# Designing a minibinder for a DUF1569 protein

How can one small protein cover a greasy helix and also satisfy the polar backbone of a neighbouring strand? That is the problem posed by this site on a DUF1569 domain-containing protein from Flavobacteriales. Every structure and binding outcome here is a prediction, with no measurement behind it.

Target sequence: MRKSLNDPDDVAALKQRLLNITETTERKWGRMNSAQMLCHCDKILQVGIGKIVLPRTNFLIRTIGVCAKIEMKIFSNGIPPNMPTFEVVKLKENCKFEESRDHLFATLDEFVKCLEQDNLLAEHVLFGKMSRHDWGSLQYTHINHHLNQFGV

Starting binder, 91 residues: PPPLSPELRALRDELQPVARSFRRRFKRRAKRYARKRKNSGDDSEEAQFYASIAFDDDDFDIKEDEVDAPFDEAELDADLAVLRRAEKLLE

Here is the predicted structure of the unmutated complex.
């Protein structure tokens, strides 16, 4: 079975892995510290809820997004390499670790409630049409990616 | 994890080169706009769009001679046809 935020066992497993992150946990790659990673994951979930609005996209980046959605849905390969992202969700701020963790857990709970109600954005500027199953699997994949980034 | 069916394996083999091509072409276009903005101060709507785009770690860099390469219209049409077939199969 594909992992998803629609599955309470998968959500519980992700939460346990998040609890293993500390302020001093070292990243395996990339540039974010652990607090920044938690803030980043929080921001990405807020997009689906509608609290953060991504900028408009053009045909090329939209095509890239649709390809990536298909790859992630079928092939379970994680996030494809060289994916573009948006400056608005890429953190440059100092994030306080415990506040960021608490905010992420709260946002994750809100996201799960929105999944249950089928009340997330129907369309993503990058990925196009988004069912609640798309949202659940893609956001699981994104959080899992960053947990792997920090070795938990 | 279960092995891919032959049909899904064939789709992966057809789709992945297309997906890489679009990412390469987009990154090349983004680099062209960044160069143009740096050289001439281009403030067009398109330049502002590409300024809002970020790239994480890259497995490769775009070569200098590829930055200004024109789009091949026939290659783009073929790539879009593959994508449309993939979307239809997943409906």
């Amino acid at each position: 079975m594909r992992k998803s935020l629609n599955d309470p066992d998968d959500v519980a497993a992700l939460k346990q892995r998040l609890l293993n992150i500390t302020e001093t946990t070292e990243r395996k790659w990339g540039r974010m510290n652990s607090a920044q990673m938690l803030c980043h994951c929080d921001k990405i979930l807020q997009v689906g809820i509608g609290k953060i609005v991504l900028p408009r996209t053009n045909f090329l980046i939209r095509t890239i997004g649709v390809c990536a959605k298909i790859e992630m849905k079928i092939f379970s390969n994680g996030i494809p390499p060289n994916m573009p992202t948006f400056e608005v969700v890429k953190l440059k701020e100092n994030c306080k670790f415990e506040e960021s963790r608490d905010h992420l857990f709260a946002t994750l709970d809100e996201f799960v409630k929105c999944l249950e109600q089928d009340n997330l954005l129907a369309e993503h500027v990058l990925f196009g049409k988004m069912s609640r199953h798309d949202w659940g699997s893609l956001q699981y994949t994104h959080i899992n990616h960053h947990l792997n980034q920090f070795g938990v | 994890p279960p092995p891919l069916s032959p049909e899904l394996r064939a789709l992966r083999d057809e789709l992945q080169p297309v997906a890489r091509s679009f990412r390469r072409r987009f990154k090349r276009r983004a680099k062209r706009y960044a160069r143009k903005r740096k050289n001439s101060g281009d403030d067009s709507e398109e330049a502002q769009f590409y300024a809002s785009i970020a790239f994480d770690d890259d497995d490769f860099d775009i070569k200098e001679d590829e930055v200004d390469a024109p789009f091949d219209e026939a290659e783009l049409d073929a790539d879009l046809a593959v994508l449309r077939r993939a979307e239809k199969l997943l409906e």

Each variant is compared with the working design, the best one so far.

## The rim of the interface

What does S to Q at position 52, on the binder's second helix, do? Computed binding goes down sharply. S52 makes a backbone hydrogen bond with target E87, whereas Q52 only grazes target E87 and K90. Glutamine has the same backbone, so its longer side chain may disturb the pairing indirectly.

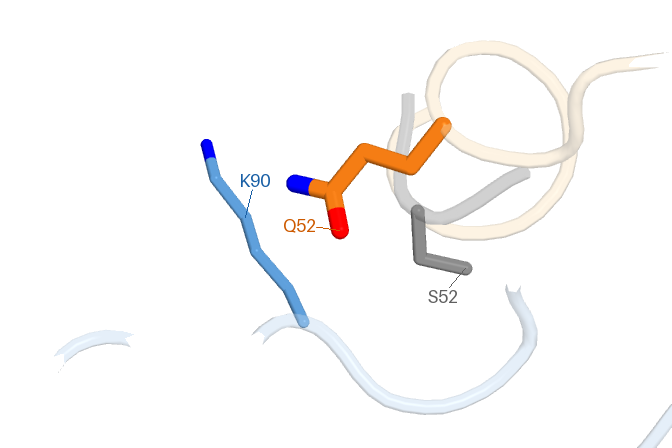
S to Q at position 52 near target K90, with the old binder overlaid on the new pose (old side chain gray, new orange, target residues blue). In every panel, a dashed line is a polar contact in that particular model; some don't hold up in repeat predictions, and the text doesn't count them.

How does L to E at position 11, on the first helix, fare? The predicted loss is large, and the variant cannot be placed reliably on the target. L11 only brushes target F75, so contacts explain little, though a charge may be unwelcome beside that nonpolar patch.

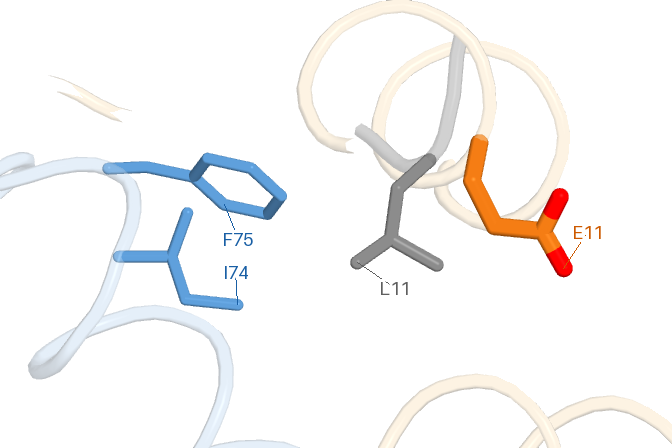
L to E at position 11 near target I74 and F75, with the variant overlaid on the earlier pose.

Does D to Q at position 58, in the loop after the binder's strand, matter? Predicted affinity falls. D58 has no lasting target contact, and Q58 just reaches target N82. Binder A54 loses its packing against target T85, and binder F55 its backbone hydrogen bond to target K90, suggesting that the aspartate helps position the strand.

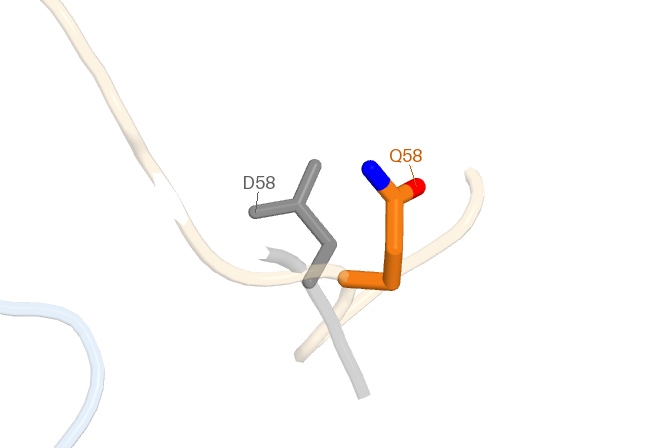
D to Q at position 58, with the old binder overlaid on the new pose.

What about D to L at position 59, next along the loop? This variant is predicted to bind much worse. The aspartate lightly touches target P81 and N82, while leucine rests on target P84. The binder shifts, and its R23 loses a hydrogen bond to target P81, so the new nonpolar contact seems to cost the wider fit.

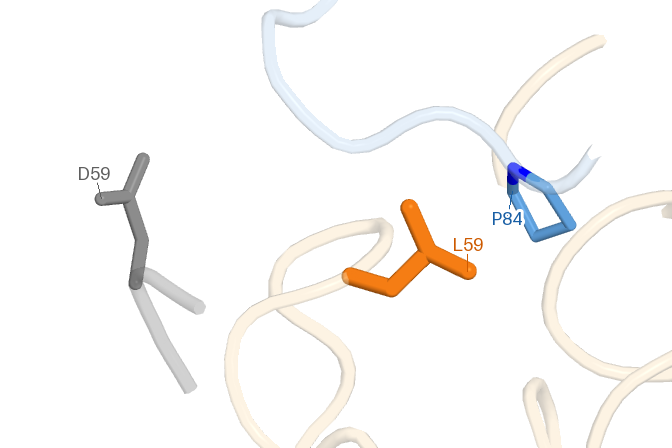
D to L at position 59 beside target P84, with the old binder overlaid on the new pose.

## The helical face

What follows from L to F at position 83, on the third helix? Predicted affinity falls steeply, and no dependable pose emerges. L83 sits against target C67. A rigid ring may be too bulky there, but without a reliable structure that remains a guess.

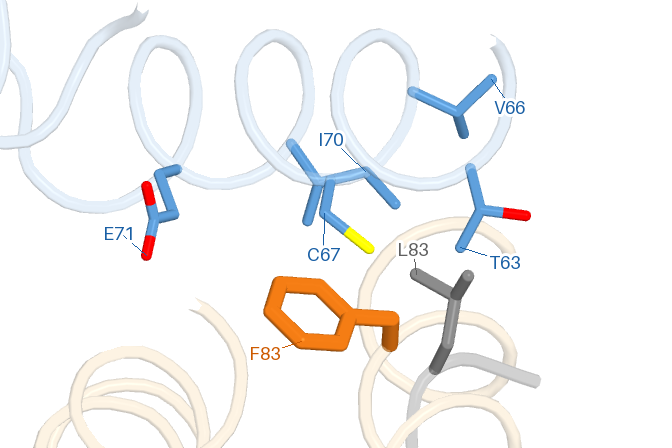
L to F at position 83, with target T63, V66, C67, I70 and E71.

Back on the first helix, what does R to V at position 12 bring? It brings a predicted loss. Arginine lies against target F75, and valine reaches both I74 and F75, while binder L4 leaves F75 and binder Q16 meets it. This exchange does not clearly explain the result.

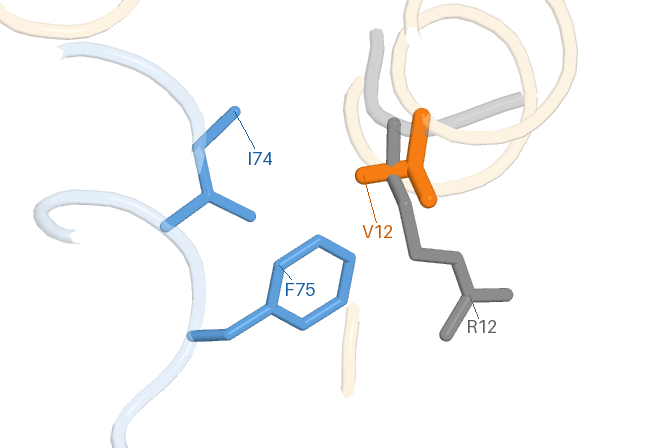
R to V at position 12, with target I74 and F75.

And R to S at position 12? Computed binding stays about level, and the working design keeps R12. Serine still touches target F75, so the positive charge appears dispensable. Serine is small, whereas valine branches close to the backbone, which might account for their different outcomes.

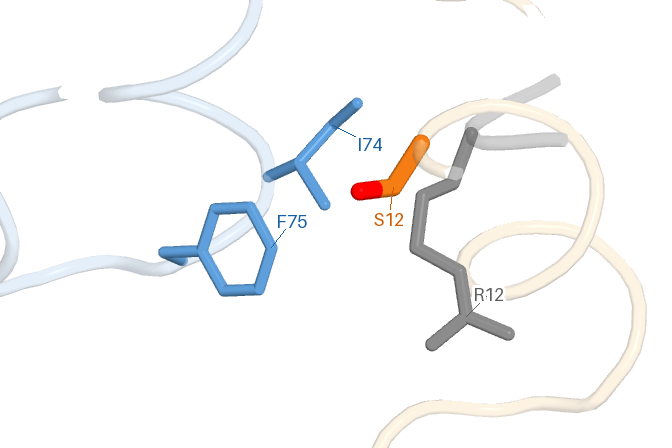
R to S at position 12, with target I74 and F75.

How does F to I at position 26, further along that helix, compare? Predicted affinity is essentially unchanged, so F26 stays. Isoleucine keeps the contacts with target L60, I61 and I64 but gives up P84. An aliphatic side chain apparently serves this patch about as well as a ring.

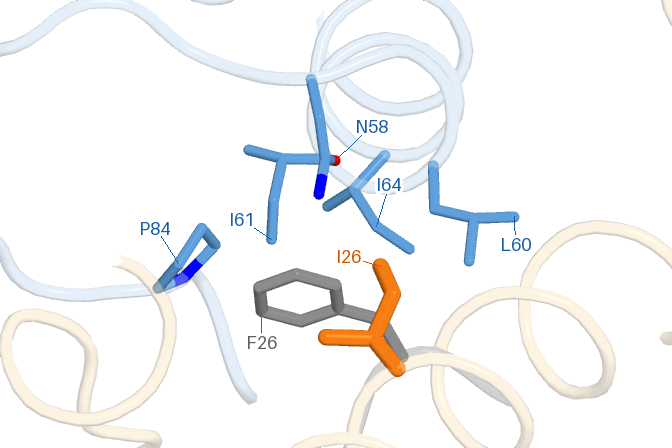
F to I at position 26, with target N58, L60, I61, I64 and P84.

What happens with R to Q at position 23, one helical turn earlier? Computed binding goes up, and this variant becomes the working design. On the target, arginine lies against I64 and M83, forms a salt bridge with E71 and hydrogen-bonds to the P81 backbone. Glutamine keeps I64, settles against N82 and hydrogen-bonds to its backbone. The shorter, neutral amide may suit the strand's edge well enough to outweigh the lost salt bridge.

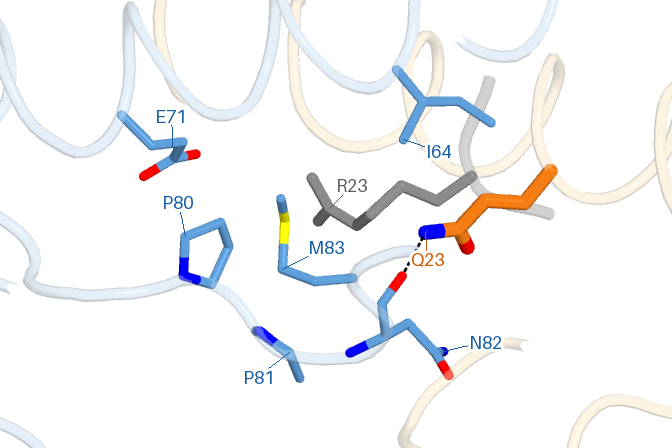
R to Q at position 23, with target I64, E71, P80, P81, N82 and M83.

## Along the target strand

Does D to M at position 57, just past the binder's strand, change anything? Computed binding hardly moves, and the mutation is not kept. Aspartate rests against target N82, while methionine hydrogen-bonds to it through its own backbone, so the greasier side chain seems to add little.

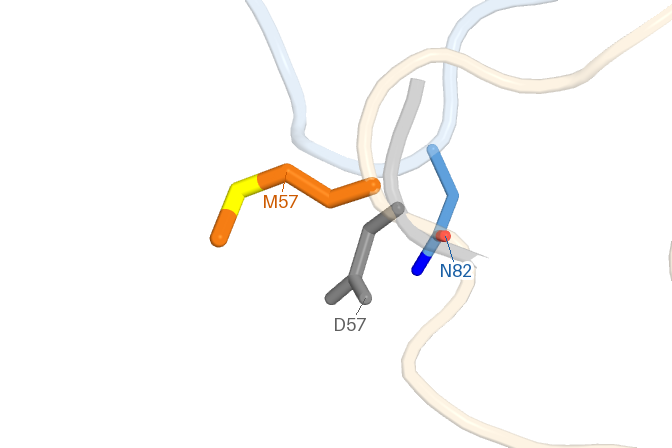
D to M at position 57, with target N82.

Within the strand, what does D to W at position 56 do? The result is a large predicted loss. D56 touches target M83 and pairs with it backbone to backbone. Tryptophan covers target M83 and P84, but the hydrogen bond disappears and the binder shifts. Its bulk probably interferes with strand pairing.

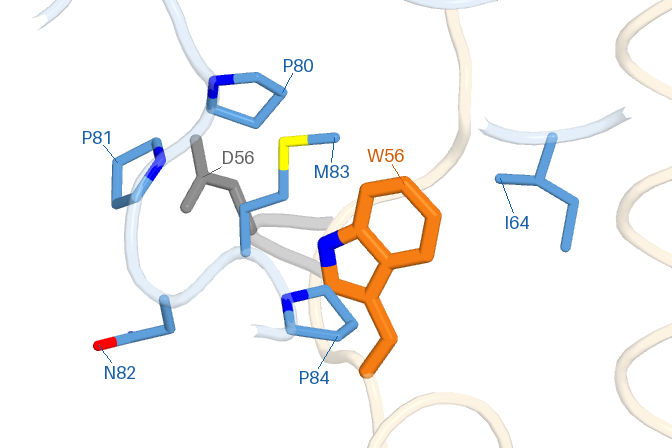
D to W at position 56, with target I64 and P80 through P84, and the old binder overlaid on the new pose.

What comes of F to D at position 55, one residue earlier? Computed binding goes far down. The ring nestles against target I64, N82 and P84, whereas aspartate holds no stable contact and the binder moves. A short, charged group is likely a poor cover for this largely nonpolar spot.

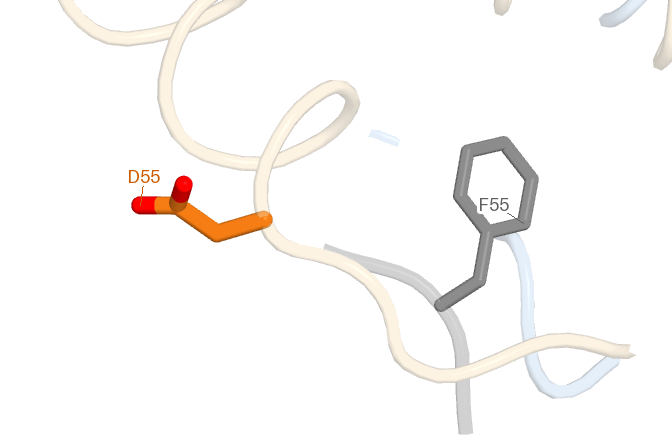
F to D at position 55, with the old binder overlaid on the new pose.

And F to L at position 55? Predicted affinity rises, and L55 joins Q23 in the working design. Leucine gives up target I64 but keeps N82 and P84, while binder D56 and D59 gain hydrogen bonds from their backbones to target N82. A smaller hydrophobic group may let the strand and loop settle more closely.

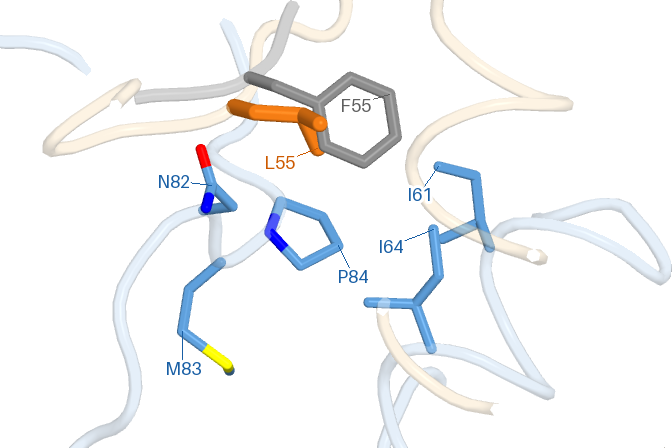
F to L at position 55, with target I61, I64, N82, M83 and P84.

Where does L to A at position 55 lead? The variant is predicted to bind far worse. Alanine loses leucine's contacts with target N82 and P84, and binder D56 loses its backbone pairing with target N82 and M83. Taken together, the substitutions suggest that this position needs enough nonpolar bulk to anchor the strand, with leucine fitting better than phenylalanine.

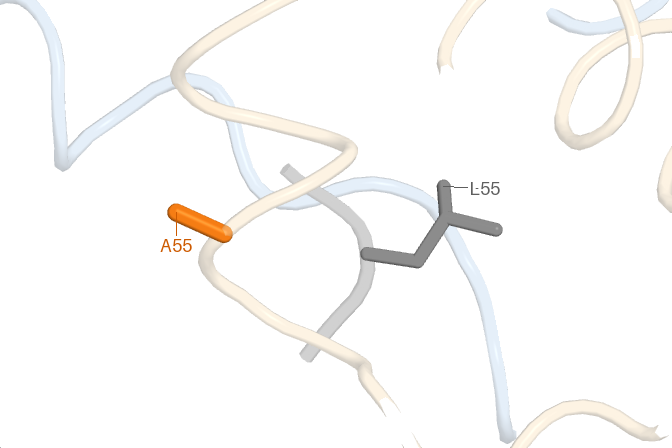
L to A at position 55, with the old binder overlaid on the new pose.

What is the effect of Q to Y at position 23, where the first helix faces the target strand? Predicted affinity falls, so Q23 stays. Both side chains lie against target I64 and N82, but tyrosine lacks the hydrogen bonds that glutamine now makes to the backbones of target P81 and N82. Packing alone apparently does not replace them.

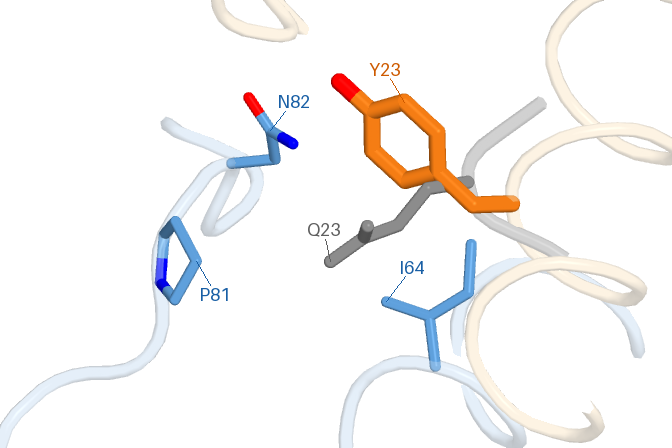
Q to Y at position 23, with target I64, P81 and N82.

## The whole interface

Which design comes out best? It carries two mutations, R to Q at position 23 and F to L at position 55. It is predicted to bind far better than the start, with a confidently modelled interface.

Final sequence: PPPLSPELRALRDELQPVARSFQRRFKRRAKRYARKRKNSGDDSEEAQFYASIALDDDDFDIKEDEVDAPFDEAELDADLAVLRRAEKLLE

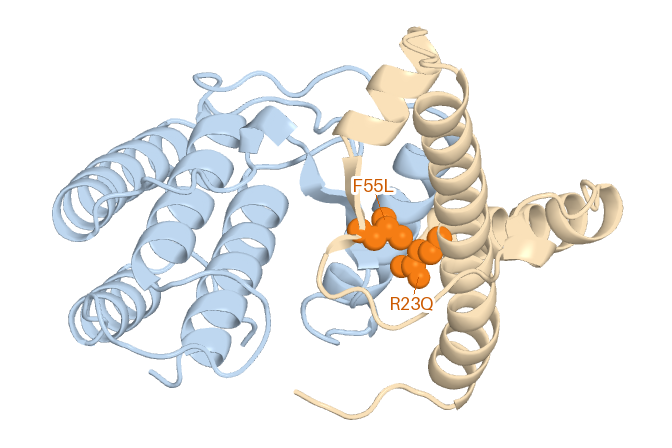
The final complex, with the target pale blue, the binder pale orange and the changed side chains, Q23 and L55, as orange spheres.

What does this target want from a binder? The predictions favor a mostly nonpolar face over its helix. Binder L15, A19, F22, F26 and F49 cover target residues including L60, I61, C67 and I70, helped by leucines at binder positions 80, 83, 89 and 90. Position 26 accepts isoleucine and position 12 serine, though many other contact positions are untested.

Along the target strand, the predictions favor backbone pairing through binder S52, A54 and D56, a medium-sized hydrophobic side chain at position 55 against target P84, and a glutamine at position 23 that hydrogen-bonds to the backbones of target P81 and N82.

They argue against a tiny or acidic residue at binder position 55, aromatic rings at 23, 56 and 83, glutamate at 11, valine at 12, glutamine at 52 or 58, and leucine at 59. In these models, extra hydrophobic contact is a poor trade when it costs hydrogen bonds to the target's backbone.